# Side-chain changes in a minibinder against a bacterial DUF3127 domain-containing protein

The target was a bacterial DUF3127 domain-containing protein.

Target sequence: MYELSGTVKQIFEEKTFGSGFNVREFVVTTEADKYPQDICLQCVKEKVEMVNQLKEGEKVKVSFDLRGREYQGRYFVNLNAWKVESAGAGSDSSNNGDEPPPFDPSDEILDEEPPF

Starting minibinder: SNEMEEYYDILKEDPEFKERIPDVTEDMEFLYGNVARNGKADPAMMKFILDKLRPLIAEYEKEKAS

All structures and binding outcomes here were predicted by computer, and none was measured.

## 1. Y8N/A44D

The first candidate, Y8N/A44D, was predicted to be beneficial and became the current lead. In binder helix 1, Tyr8 had made no lasting contact, whereas Asn8 met target Gly18 and hydrogen-bonded to the Ser19 backbone. In helix 4, Ala44 had rested against target Gln72, and Asp44 formed a salt bridge with target Arg74. Either new polar interaction could account for the gain.

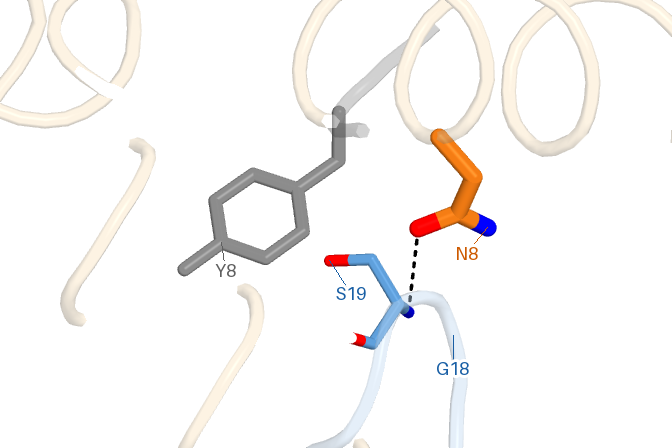
Y8N beside target Gly18 and Ser19, with the old side chain gray, the new one orange and target residues blue. Each close-up shows one of several predicted models, with close polar atoms joined by dashes; the text goes by what most predictions agree on, which may be fewer bonds.

## 2. F30I/F48L

F30I/F48L was predicted to be strongly deleterious, and no reliable complex emerged. Binder Phe30, in helix 3, had lain against target Arg67, Gly68, Arg69, Tyr71 and Phe76 through Asn78, while binder Phe48 had met Tyr71. A smaller, branched isoleucine probably could not cover the broad Phe30 site, although the changes were not tested separately.

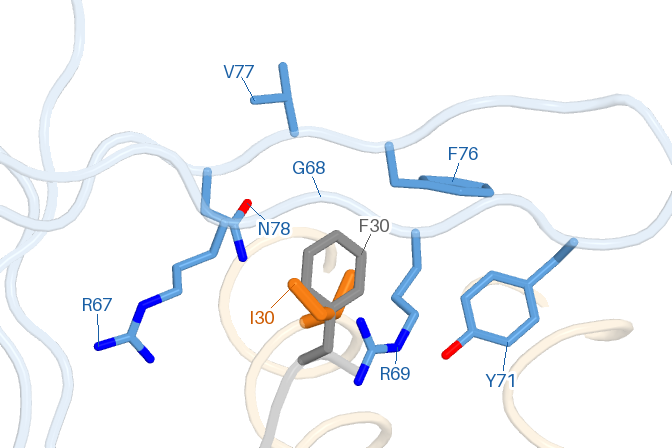
F30I with target Arg67, Gly68, Arg69, Tyr71, Phe76, Val77 and Asn78.

## 3. N34E

A strongly deleterious effect was predicted for N34E in helix 3. Binder Asn34 had only grazed target Phe76 and Asn78. Glu34 pressed against Phe76, but the binder shifted, losing the bridge from its Asp44 to target Arg74 and the hydrogen bond from its Arg37 to the target Cys40 backbone. The longer side chain may have lacked room.

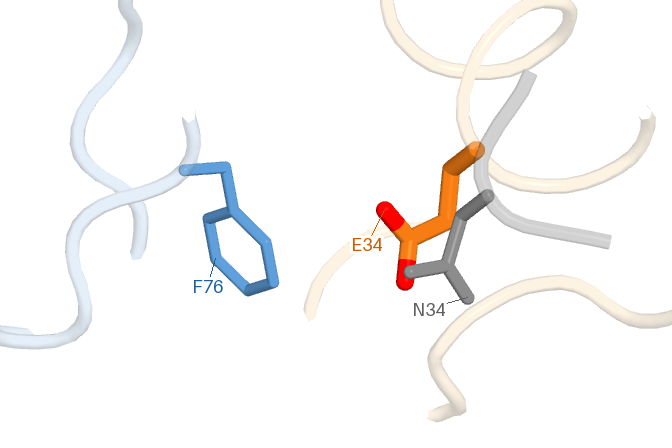
N34E next to target Phe76.

## 4. G33V

G33V was predicted to be beneficial and was carried into the current lead. Binder Gly33, in helix 3, had offered only a backbone hydrogen bond to target Gln42. Valine nestled against target Val23, Gln42 and Asn78, plausibly filling space that glycine left empty. Binder Arg37 gained a hydrogen bond to Gln42, and binder Glu26 switched its salt bridge from target Arg69 to Arg67.

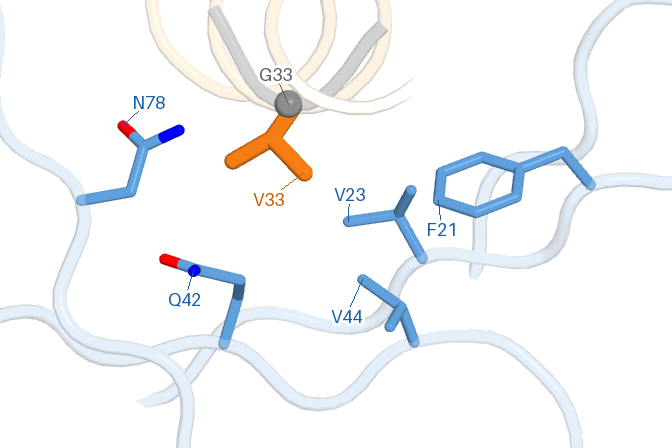
G33V among target Phe21, Val23, Gln42, Val44 and Asn78.

## 5. E29W

For E29W, the prediction was strongly deleterious, with no dependable placement of the binder. Glu29, in helix 3, had leaned on target Phe21 while pairing with target Lys45. Tryptophan removed that complementary charge and may also have been too bulky.

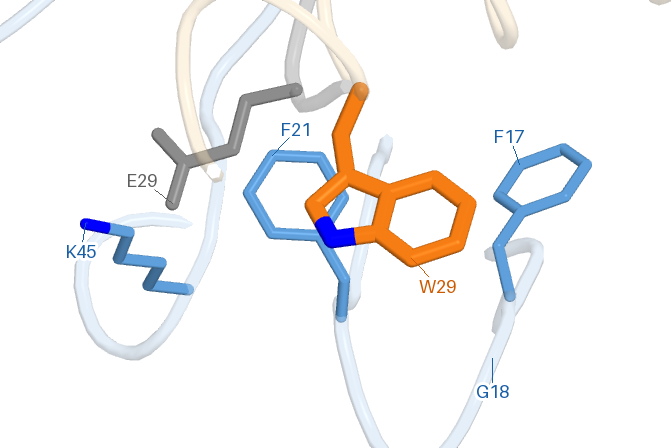
E29W overlaid on the earlier pose, with target Phe17, Gly18, Phe21 and Lys45.

## 6. E26L/D42S

The pair E26L/D42S was predicted to be deleterious. Binder Glu26 had bridged to target Arg67 and lain along Arg69, which leucine merely brushed. In the binder loop, Ser42 kept the contact that Asp42 had made with target Phe76 but lost the bridge to Arg74. Removing acidic partners for these arginines was the likely cost, though each change's share was unresolved.

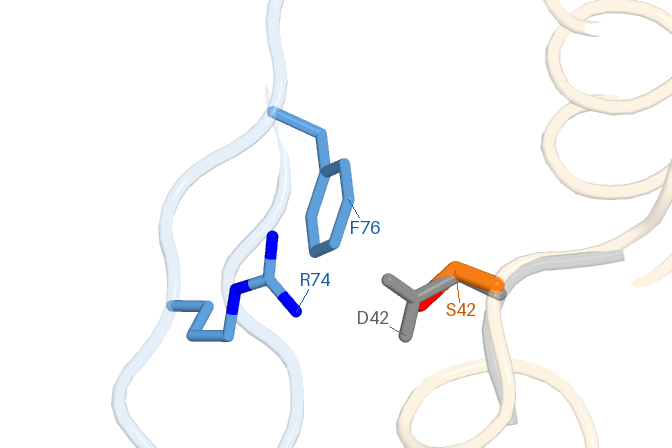
D42S with target Arg74 and Phe76.

## 7. A36Y

A36Y was predicted to be strongly deleterious and yielded no credible binding arrangement. Binder Ala36, in helix 3, had sat against target Phe17 and Val23, its backbone hydrogen-bonded to Lys15. So close an approach probably left no room for a larger side chain.

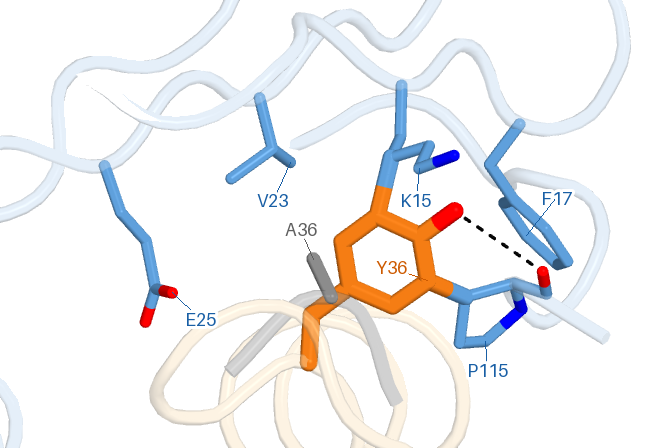
A36Y with target Lys15, Phe17, Val23, Glu25 and Pro115.

## 8. M45L

Though chemically conservative, M45L was predicted to be strongly deleterious. Binder Met45, in helix 4, had contacted target Tyr71 and Phe76, whereas leucine scarcely reached Phe76. Binder Asp23 also lost its bridge to target Arg69. Methionine's long, flexible chain seemed to suit these aromatic rings better than a shorter, branched one.

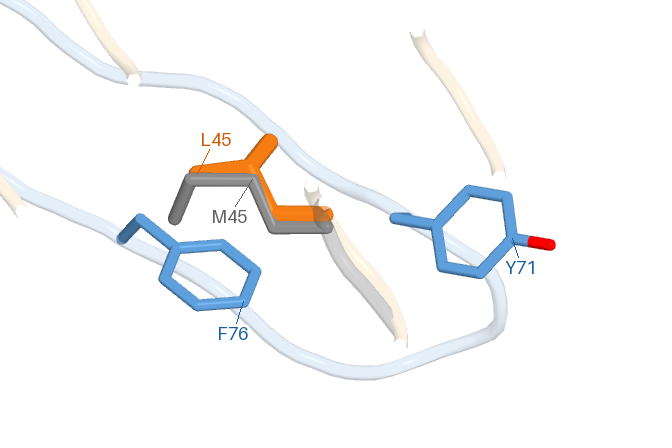
M45L beside target Tyr71 and Phe76.

## 9. F48E

The model predicted F48E to be beneficial, and this candidate became the current lead. Like Phe48, binder Glu48 lay against target Tyr71, but it added hydrogen bonds to the backbone and side chain of target Gln72. These apparently outweighed the nearby like charge of target Glu70. Meanwhile, the salt bridge from binder Glu26 returned to target Arg69.

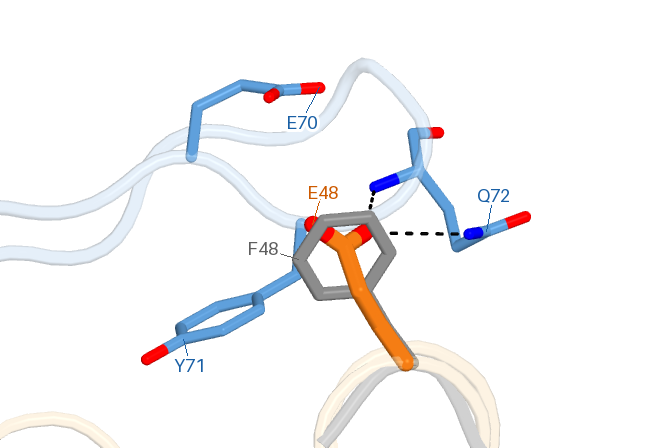
F48E with target Glu70, Tyr71 and Gln72.

## 10. E5K

E5K was predicted to be neutral and was not retained. Neither glutamate nor lysine at this helix 1 position held a steady contact with the target, which probably explained why reversing the charge mattered little.

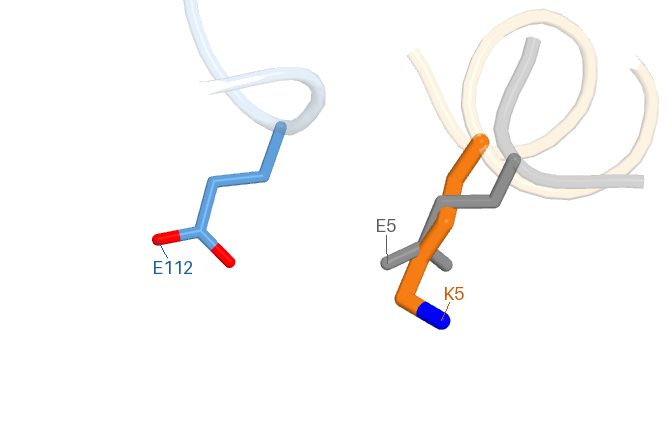
E5K and target Glu112.

## 11. N34F

With N34F, the predicted effect was strongly deleterious, and the binder could not be placed with confidence. Binder Asn34 had only skimmed target Phe76. Together with N34E, this suggested that the position tolerated added bulk poorly, whether charged or aromatic.

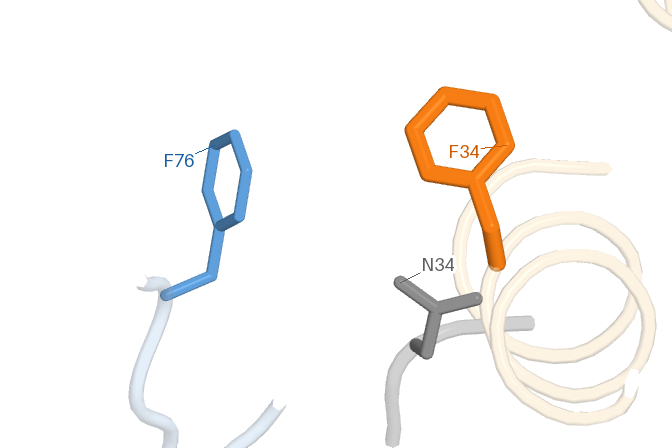
N34F next to target Phe76.

## 12. T25D/E48F

T25D/E48F was predicted to be deleterious. Binder position 25 made no persistent contact with either side chain. Restoring Phe48 preserved the contact with target Tyr71 but gave up the hydrogen bonds to Gln72, and the binder shifted, separating its Asp23 from target Arg69. This agreed with the earlier gain from Glu48, although T25D may have contributed.

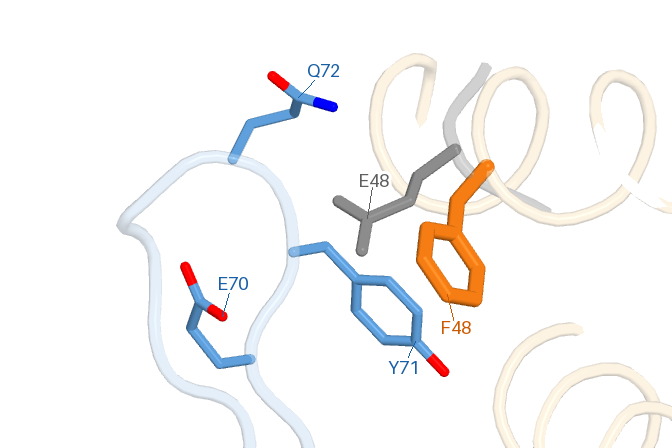
E48F with target Glu70, Tyr71 and Gln72.

## 13. Y7F/Y32W

A deleterious outcome was predicted for Y7F/Y32W. Binder position 7, in helix 1, stayed free of stable target contacts. In helix 3, Trp32 kept the contacts of Tyr32 with target Phe17 and Phe21 and added Gly18, but the pose moved and binder Asp27 no longer rested on target Arg69. The larger ring may have displaced the helix, though Y7F could not be excluded.

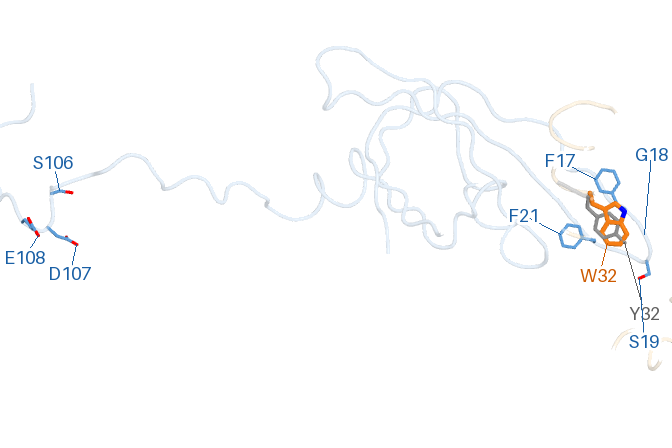
Y32W with target Phe17, Gly18, Ser19, Phe21 and Ser106 through Glu108.

## 14. A36V

A36V was predicted to be strongly deleterious, leaving the bound position uncertain. Binder Ala36 had fitted against target Phe17 and Val23. As with tyrosine, crowding was the likely cause, and valine's lower helix propensity may have added to it.

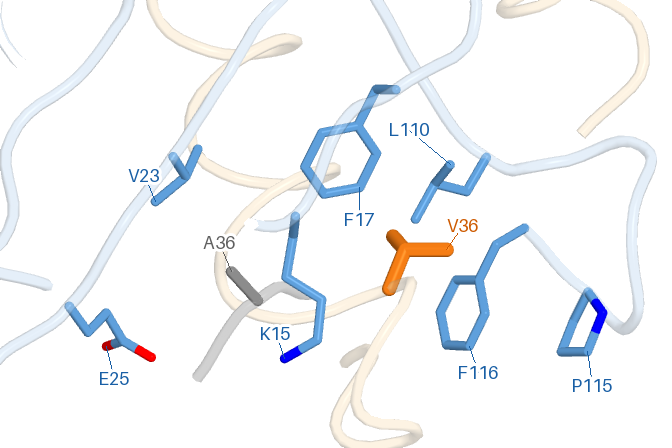
A36V overlaid on the earlier pose, with target residues including Lys15, Phe17, Val23 and Glu25.

## 15. E5Q

The prediction for E5Q was neutral, so the current lead stood. Binder Gln5, like Glu5, had no regular partner on the target. The pose shifted and binder Arg37 lost its close packing with target Glu25, at no evident cost.

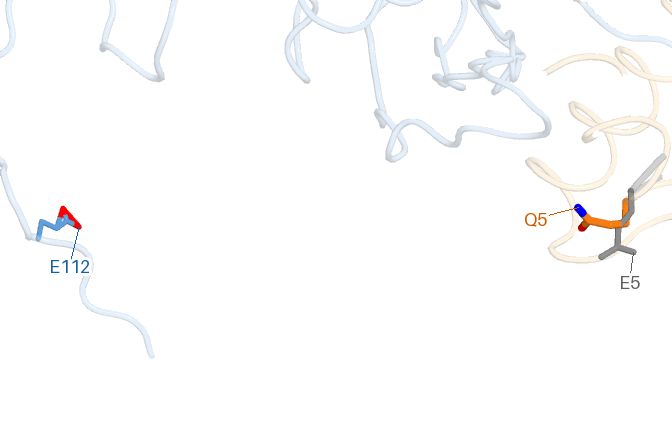
E5Q and target Glu112.

## 16. E26P/R37E

E26P/R37E was predicted to be strongly deleterious and gave no trustworthy complex. Binder Glu26 had paired with target Arg69, while binder Arg37 had bridged to target Glu25, touched Cys40 and hydrogen-bonded to Gln42. Proline could have distorted helix 3, and Glu37 could have repelled Glu25. Either might have sufficed.

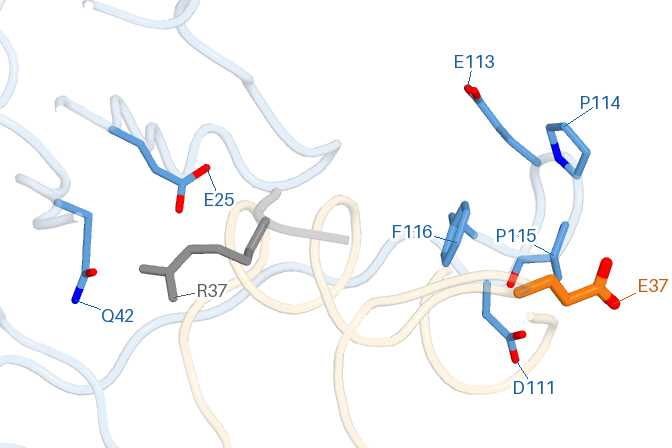
R37E overlaid on the earlier pose, with target residues including Glu25 and Gln42.

## 17. S1N

At the binder's amino terminus, S1N was predicted to be neutral and was not adopted. Neither serine nor asparagine engaged the target consistently, as expected for a position outside the interface.

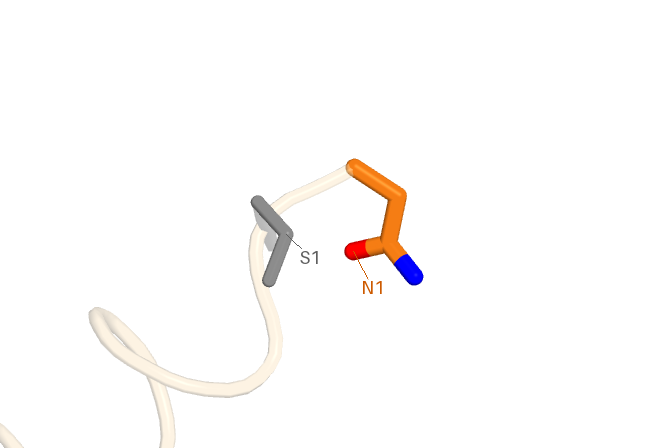
S1N, with no target residue near enough to be drawn.

## 18. E26D/N34D

E26D/N34D was predicted to be neutral, leaving the current lead in place. Binder Asp26 kept the interactions of Glu26 with target Arg69 and also bridged to Arg67, while binder Asp34 lost the faint contact with target Phe76. Both changes appeared tolerable, unless their effects cancelled. Since aspartate matches asparagine in size, the result pointed to length rather than charge as the trouble with Glu34.

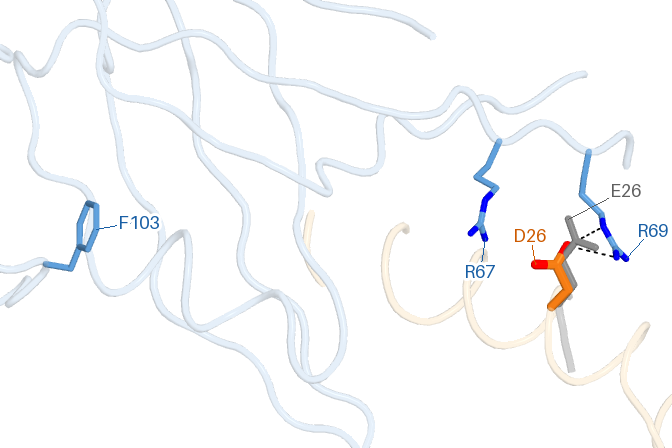
E26D with target Arg67, Arg69 and Phe103.

## The final design and the target's preferences

The best design combined Y8N/G33V/A44D/F48E. It was predicted to bind far better than the starting minibinder, with a confidently modelled interface.

Final minibinder: SNEMEEYNDILKEDPEFKERIPDVTEDMEFLYVNVARNGKADPDMMKEILDKLRPLIAEYEKEKAS

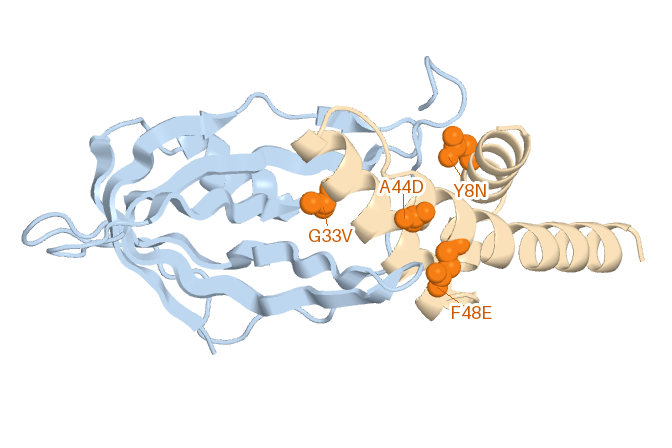
The final complex, with the target pale blue, the binder pale orange and the changed side chains as orange spheres.

The predictions favored a closely fitted nonpolar center. Binder Phe30 covered the surface from target Arg67 to Arg69 across to Phe76 and Asn78, and Met45 reached target Tyr71 and Phe76. Binder Tyr32 lay on target Phe17 and Phe21, Val33 filled space beside target Val23, and position 36 suited the small side chain of alanine.

Around this center, the predictions favored complementary charges and hydrogen bonds. Acidic binder residues at 23, 26 and 27 faced target Arg69, Glu29 paired with target Lys45 and Arg67, and Asp42 and Asp44 engaged target Arg74. Binder Arg37 matched target Glu25, and Glu48 bonded to target Gln72. The preferences at 26, 30, 32, 37, 42 and 44 rested on paired changes and were less certain, while 23 and 27 were never varied.

Positions 1 and 5 tolerated the substitutions tried. The predictions argued against enlarging positions 34 or 36, replacing Met45 with leucine or Glu29 with tryptophan and, more tentatively, shrinking Phe30 or removing the charges that met the target's arginines and Glu25.